The binder covers an exposed strand of the bacterial protein-export chaperone SecB and the greasy surface beside it, with charged residues around the rim. Every structure and every verdict on binding here comes from computation rather than experiment.

The target, SecB: MTSKNNKNTAKKDNKEIRVRISKIYETSFFIDLPLLKSDDIETSRANFEVEVGFNLPDNVEGNTFEIKTVVRYHHLPKHDGEDQAINSIRKKVLELSTSNLFEFDDLKEYFSFEEGGLEDKFDVLPILLNVSIGSLRGYLVAKTIGTCLSDYPLPLINIEAFLKSTIDKNKKEEDTSSSTTD

The starting binder: QKNSKYLGKFFLFRFRYEFDENGKLIKITIRFMVFPPEVAKKVLEDVPEEEREELEEYALFEIEVEIEVEAEE

Predicted complex (target, then binder):
Amino acid sequence: MTSKNNKNTAKKDNKEIRVRISKIYETSFFIDLPLLKSDDIETSRANFEVEVGFNLPDNVEGNTFEIKTVVRYHHLPKHDGEDQAINSIRKKVLELSTSNLFEFDDLKEYFSFEEGGLEDKFDVLPILLNVSIGSLRGYLVAKTIGTCLSDYPLPLINIEAFLKSTIDKNKKEEDTSSSTTD
Amino acid sequence: QKNSKYLGKFFLFRFRYEFDENGKLIKITIRFMVFPPEVAKKVLEDVPEEEREELEEYALFEIEVEIEVEAEE
């Protein structure tokens, strides 16, 4: 009753991830101060939409993994559904982009680049994304001081849960096609 | 070992903040989308709303979650 449990303990040395942050920097910034000070935003019960994007590298030469981020803030002036704005339902008030460079001792140990995607062998990607959103949040706080946007910081995101939802869908499709056990 | 396979290369989170009559935050809607490499660059660009909505139809995966804000003010 004891045979397989002992062999699983030999895998503990793969818990250590050898990566460091080599550079984090802003790549672009836009803010529409006139719009932010307009009556539509200051006197109305404005709703906001915030988008945060993470762009992964297409390929990697060497051991540097770059994550590009973007955040956009949009003002939603009207959304009761009866009459949408003709060309613009939302208005961009801010855009901020950053680049996050992570240096690995041996990047291929952790990632394989596949057709249109990325294989993450040790769940390293969520860590890099959390670092990248953290740095983006810091830039954003600094850029929005003195504006009403300072009241709308990026929310905390369980990035792991969202990424896992994409993996679970892929595993279910593979299990359905290759396995019939219930 | 966990082999996580991500189908796209661009992950987009969209948060929509909703407020009551007193200006108190009451709901956050989170939409998560994953895009393939061939459209990721265009989704990153500053394009007109119609064009962007058309690009979002190319999402490989989409999920939406609503969070009622009670104690996290």

The binder's second strand pairs with SecB's strand from Val50 to Leu56. Each mutant is compared with the template, the best design so far, and residues are numbered along their own chain.

Problem: How does mutating the binder's phenylalanine 10 to tyrosine affect binding?

Solution: Negligibly, the prediction says. Phe10, on the pairing strand, lies against SecB's Gly53, Phe54 and Asn55. Tyrosine keeps only Asn55, so the fuller contact seems dispensable.

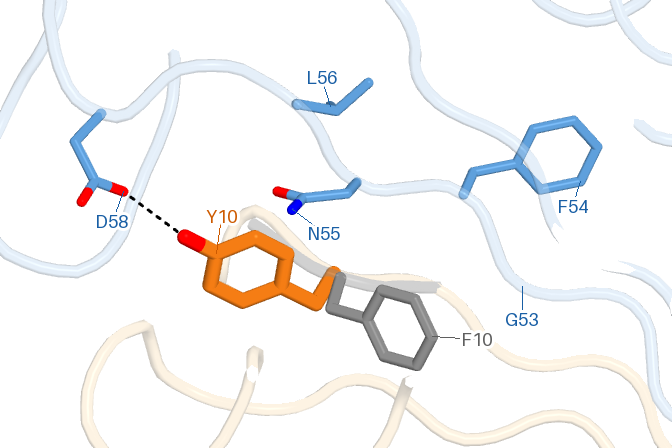
Phenylalanine 10 (gray) to tyrosine (orange), with SecB's Gly53, Phe54 and Asn55 in blue. Only one of the repeated predictions is pictured each time, with dashes for its possible hydrogen bonds; the description keeps to bonds found in a majority of the models.

Problem: After glutamate 50 to lysine, does the binder hold SecB more or less avidly?

Solution: Apparently neither; predicted binding is unchanged. Neither side chain, on the binder's second helix, makes steady contact with SecB, which probably explains why reversing the charge is tolerated.

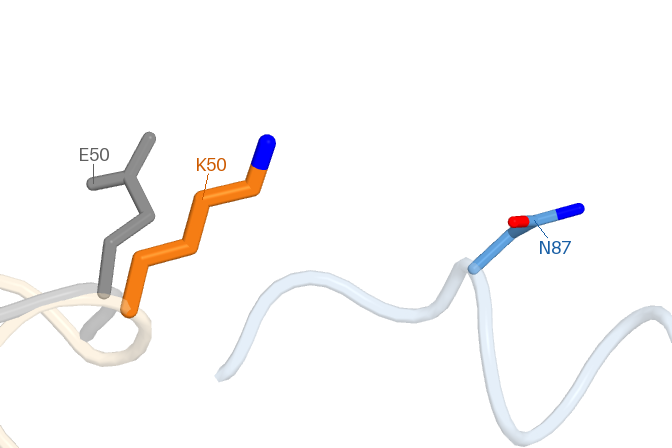
Glutamate 50 to lysine, with SecB's Asn87.

Problem: Does arginine 52 to lysine, on the same helix, make a weaker binder?

Solution: No, modelled binding stays level. Both form a salt bridge with SecB's Glu51, and both sit near a like charge: the target's Arg90 before, its Arg72 after. The electrostatic balance looks similar.

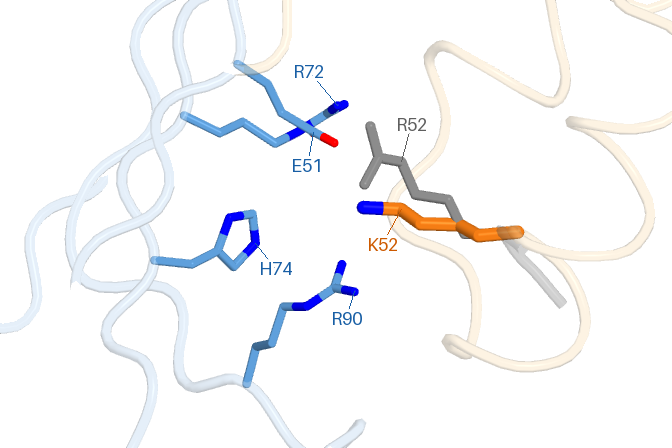
Arginine 52 to lysine, with SecB's Glu51, Arg72 and Arg90.

Problem: What is the impact of glycine 8 to asparagine?

Solution: Negative, by prediction, so the template keeps glycine. Gly8, in the loop before the pairing strand, grazes SecB's Gly116 and Gly117. Asparagine finds no steady partner, and the binder's Lys5 and Phe11 lose their packing against the target's Glu119 and Leu125, respectively. The turn may need glycine's small size or backbone freedom.

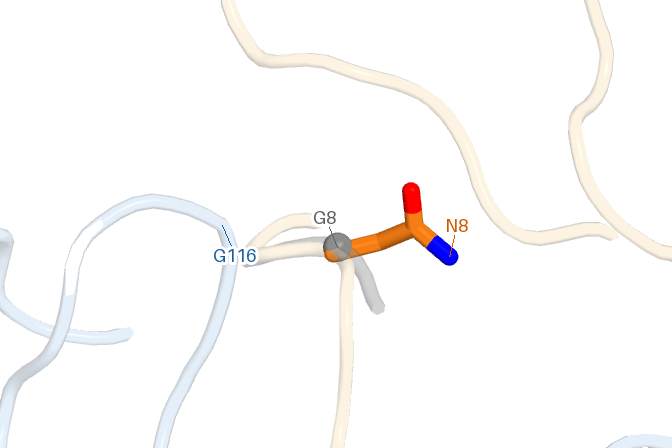
Glycine 8 to asparagine, with SecB's Gly116.

Problem: Is binding tighter or looser after glutamate 45 to tyrosine?

Solution: Neither, as computed. Both residues, in the loop between the binder's helices, only brush SecB's Arg72. The binder shifts, trading hydrogen bonds near its N-terminus for others to the target's Asn55 and Pro57, but the ring finds nothing to grip.

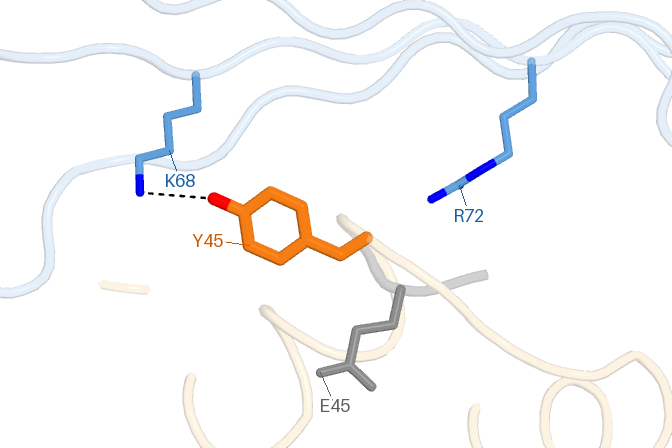
Glutamate 45 to tyrosine, with SecB's Lys68 and Arg72.

Problem: Does leucine 12 to phenylalanine weaken binding?

Solution: No change is predicted. Leu12, on the pairing strand, skims SecB's Glu51, Val52 and Gly53. The ring rests on Glu51, a charged partner that presumably offers little hydrophobic reward.

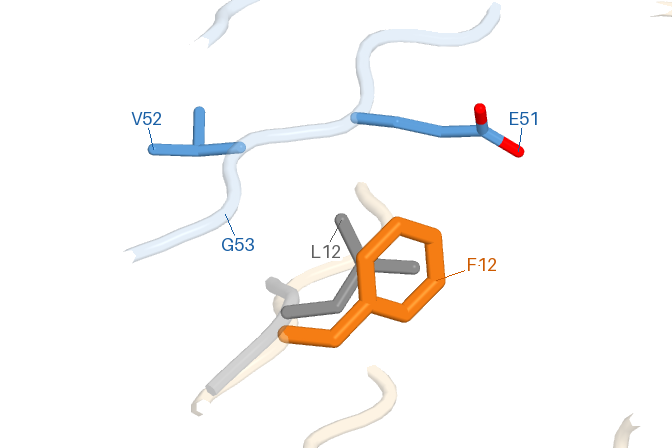
Leucine 12 to phenylalanine, with SecB's Glu51, Val52 and Gly53.

Problem: How would you describe the effect of tyrosine 17 to tryptophan?

Solution: Negligible, in the model. Further along that strand, Tyr17 packs against SecB's Val50 and hydrogen-bonds to the Pro153 backbone. Tryptophan gives up that bond, adds a backbone bond to Phe48, and spreads over Phe48, Tyr152 and Pro155. Gain and loss may cancel.

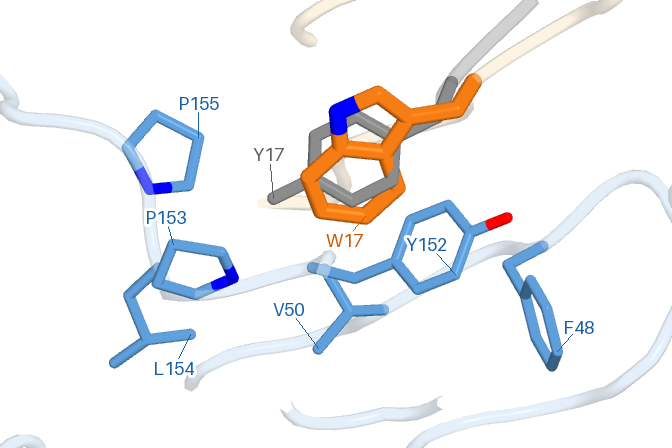
Tyrosine 17 to tryptophan, with SecB's Phe48, Val50, Tyr152, Pro153 and Pro155.

Problem: With lysine 9 to methionine, is SecB held more or less avidly?

Solution: About equally, the prediction suggests. Lys9 begins the pairing strand, bonding backbone to backbone with SecB's Leu56 and forming a salt bridge with Asp58. Methionine keeps the pairing, loses the bridge and adds a backbone bond to Asn55 as the binder shifts. The charge appears expendable.

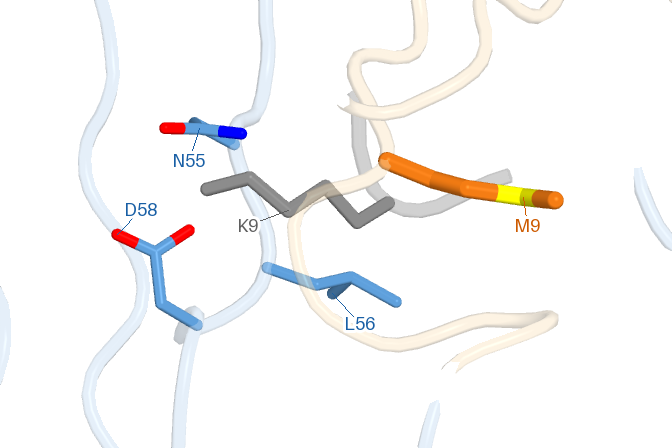
Lysine 9 to methionine, with SecB's Asn55, Leu56 and Asp58.

Problem: Does arginine 52 to asparagine make this a weaker binder?

Solution: No, computed binding holds steady. The binder shifts, and the short, neutral side chain loses the bridge to SecB's Glu51 but also escapes repulsion from Arg90. Those effects may offset each other.

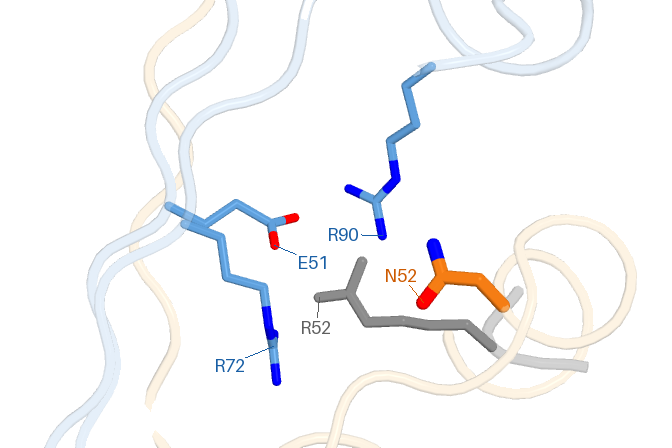
Arginine 52 to asparagine, with SecB's Glu51, Arg72 and Arg90.

Problem: What does leucine 44 to alanine do to binding?

Solution: It improves predicted binding, and this mutant becomes the template. Leu44, on the binder's first helix, leans on SecB's Val70. Alanine drops that contact but keeps the backbone hydrogen bond to the target's Arg72.

The binder resettles: its Phe10 reaches Val70, its Tyr6 packs against Leu118 and its Gly8 bonds to Pro57, while its Asn3 and Ser4 lose hydrogen bonds. Removing leucine may permit a better seating, though similar shifts bring no gain in earlier mutants, so the contacts explain this only partly.

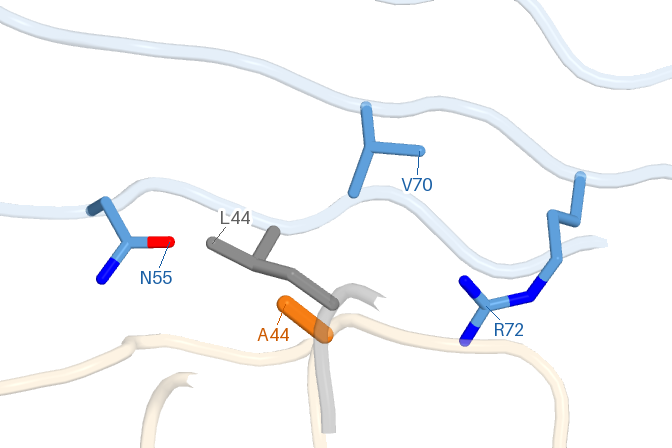
Leucine 44 to alanine, with SecB's Asn55, Val70 and Arg72.

Problem: After lysine 5 to glutamine, is binding more or less avid?

Solution: Neither, by prediction. In this template Lys5, on the binder's first strand, touches SecB's Gly117 and Glu174. Glutamine has no steady contact, suggesting that these contribute little.

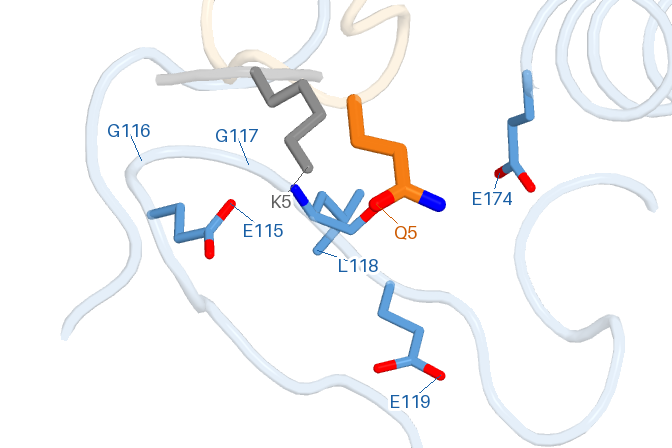
Lysine 5 to glutamine, with SecB's Gly117 and Glu174.

Problem: Is the binder weakened by phenylalanine 61 to tryptophan?

Solution: No, modelled binding is much the same. Both rings, on the binder's fourth strand, cover Ser165, Thr166 and Lys169 of a SecB helix. Tryptophan adds a hydrogen bond to Ser165, perhaps worth little where water can compete.

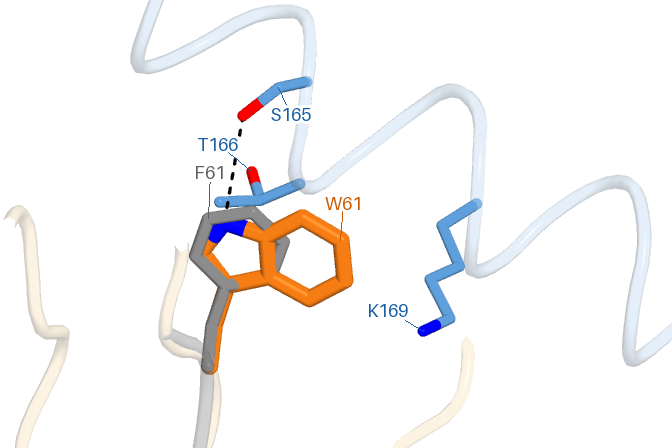
Phenylalanine 61 to tryptophan, with SecB's Ser165, Thr166 and Lys169.

Problem: How much does phenylalanine 15 to tryptophan matter?

Solution: Very little, as computed. Phe15 pairs its backbone with SecB's Val50 and sets its ring against Val50, Pro155 and Ile157. Tryptophan also reaches Val52, but the binder's Ile63 leaves the target's Phe162. Phenylalanine seems to cover this greasy patch well enough.

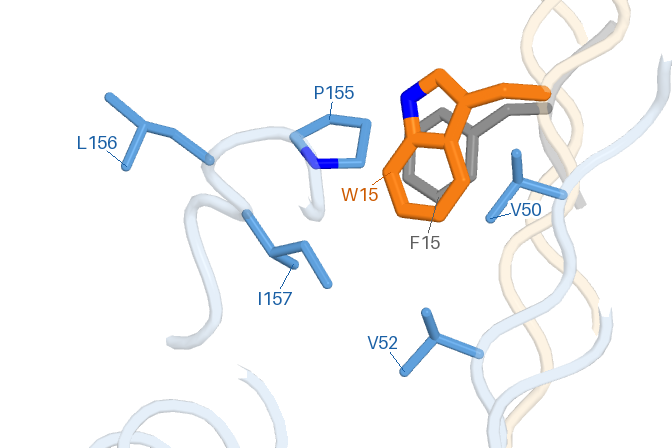
Phenylalanine 15 to tryptophan, with SecB's Val50, Val52, Pro155 and Ile157.

Problem: Following lysine 9 to asparagine, does the binder grip more or less avidly?

Solution: More avidly, the model predicts, and this mutant is the new template. Lys9, already without its salt bridge in the Ala44 template, offers only backbone pairing with SecB's Leu56. Asparagine keeps that, packs against Leu56 and hydrogen-bonds to its backbone through the side-chain amide.

The binder's Ser4 regains its bonds to the target's Asp120 and Asp123, and its Tyr6 pairs with Leu118, although the Pro57 and Val70 contacts go. The short amide plausibly fastens the end of the strand, as methionine's nonpolar side chain cannot.

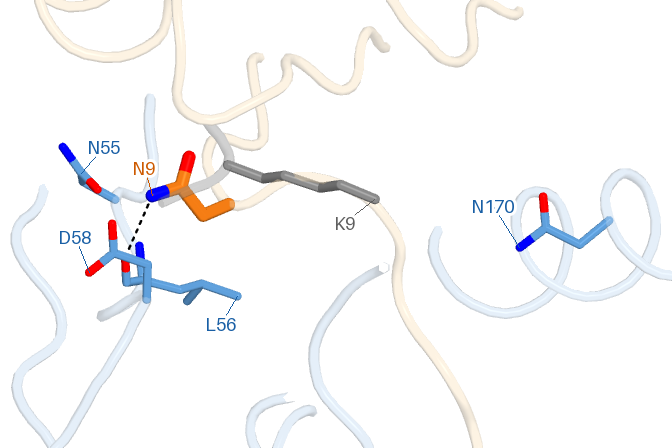
Lysine 9 to asparagine, with SecB's Asn55, Leu56 and Asp58.

Problem: Does arginine 14 to isoleucine weaken the interaction?

Solution: No, predicted binding is unchanged. Both lie across SecB's Glu49 and Glu51 from the pairing strand. The salt bridge to Glu51 goes, as do links from the binder's Asp46 to the target's His74 and Arg90. These polar contacts seem to count for little, or isoleucine's liking for strands may compensate.

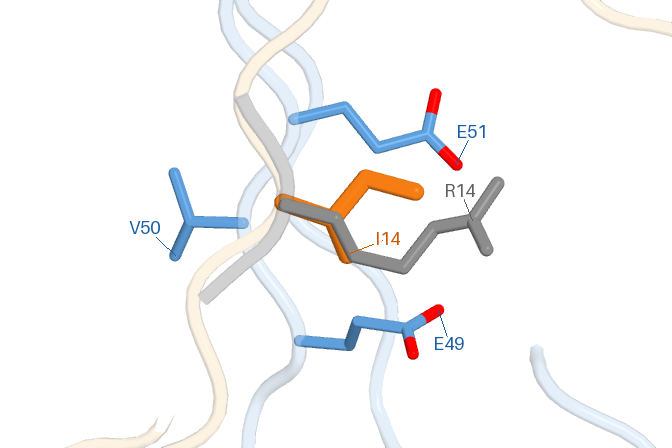
Arginine 14 to isoleucine, with SecB's Glu49, Val50 and Glu51.

Problem: What is the effect of alanine 44 to methionine?

Solution: Negligible, according to the model. Methionine keeps the backbone bond to SecB's Arg72 and adds packing against Lys68 and Val70. Small size alone therefore cannot explain alanine's advantage over leucine; perhaps an unbranched, flexible chain fits where a branched one is awkward.

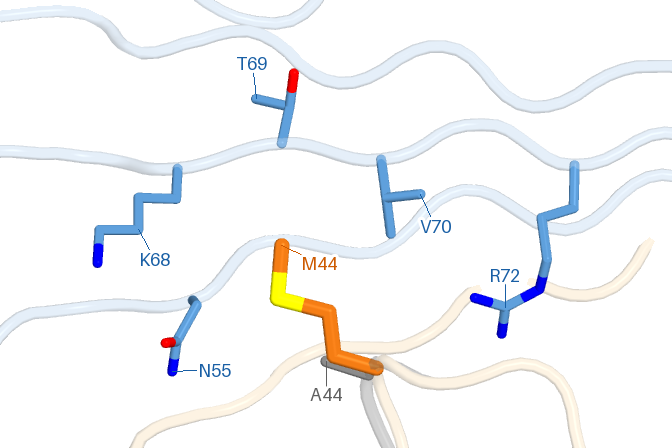
Alanine 44 to methionine, with SecB's Lys68, Val70 and Arg72.

Problem: Is binding stronger or weaker after phenylalanine 15 to tyrosine?

Solution: Neither, as predicted. Tyrosine keeps the backbone pairing and the packing against SecB's Pro155 and Ile157, but swaps ring contact with Val50 for a hydrogen bond to the Leu156 backbone, apparently an even trade.

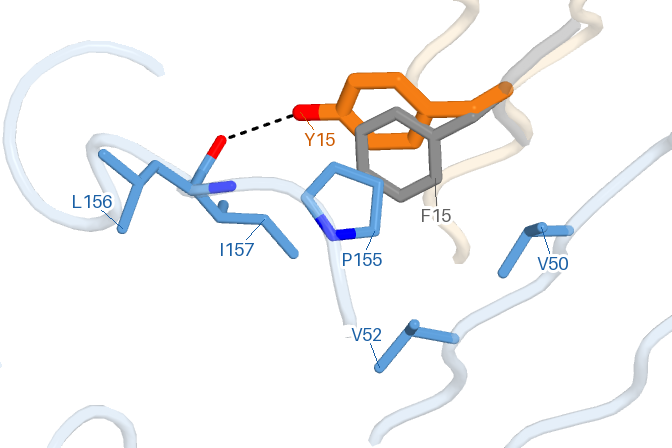
Phenylalanine 15 to tyrosine, with SecB's Val50, Pro155, Leu156 and Ile157.

The best design carries leucine 44 to alanine and lysine 9 to asparagine. It is predicted to bind far better than the starting binder, with a confidently modelled interface.

Its sequence: QKNSKYLGNFFLFRFRYEFDENGKLIKITIRFMVFPPEVAKKVAEDVPEEEREELEEYALFEIEVEIEVEAEE

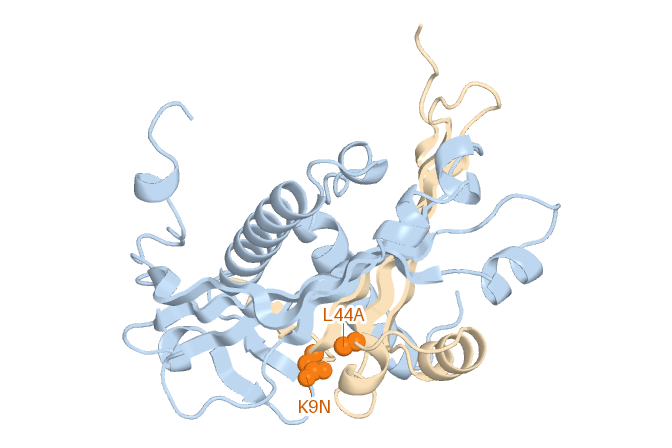
The final complex, with SecB pale blue, the binder pale orange and the mutated side chains as orange spheres.

What does SecB want? The predictions favor a strand whose backbone, at binder positions 9, 11, 13 and 15, pairs with the target's Leu56, Phe54, Val52 and Val50. Aromatic side chains cover the greasy surface alongside: the binder's Tyr6 and Phe11 meet SecB's Leu163, its Phe13 and Phe32 meet Phe162, and its Phe15 meets Pro155 and Ile157. Of these only position 15 is varied, and it accepts all three aromatics tried.

The predictions also favor glycine at binder position 8, a short hydrogen-bonding amide at 9, and alanine or methionine at 44. They argue against asparagine at 8 and leucine at 44. Larger rings at 12, 15, 17 or 61 bring no computed gain, and the positive charges at 5, 14 and 52 each appear replaceable.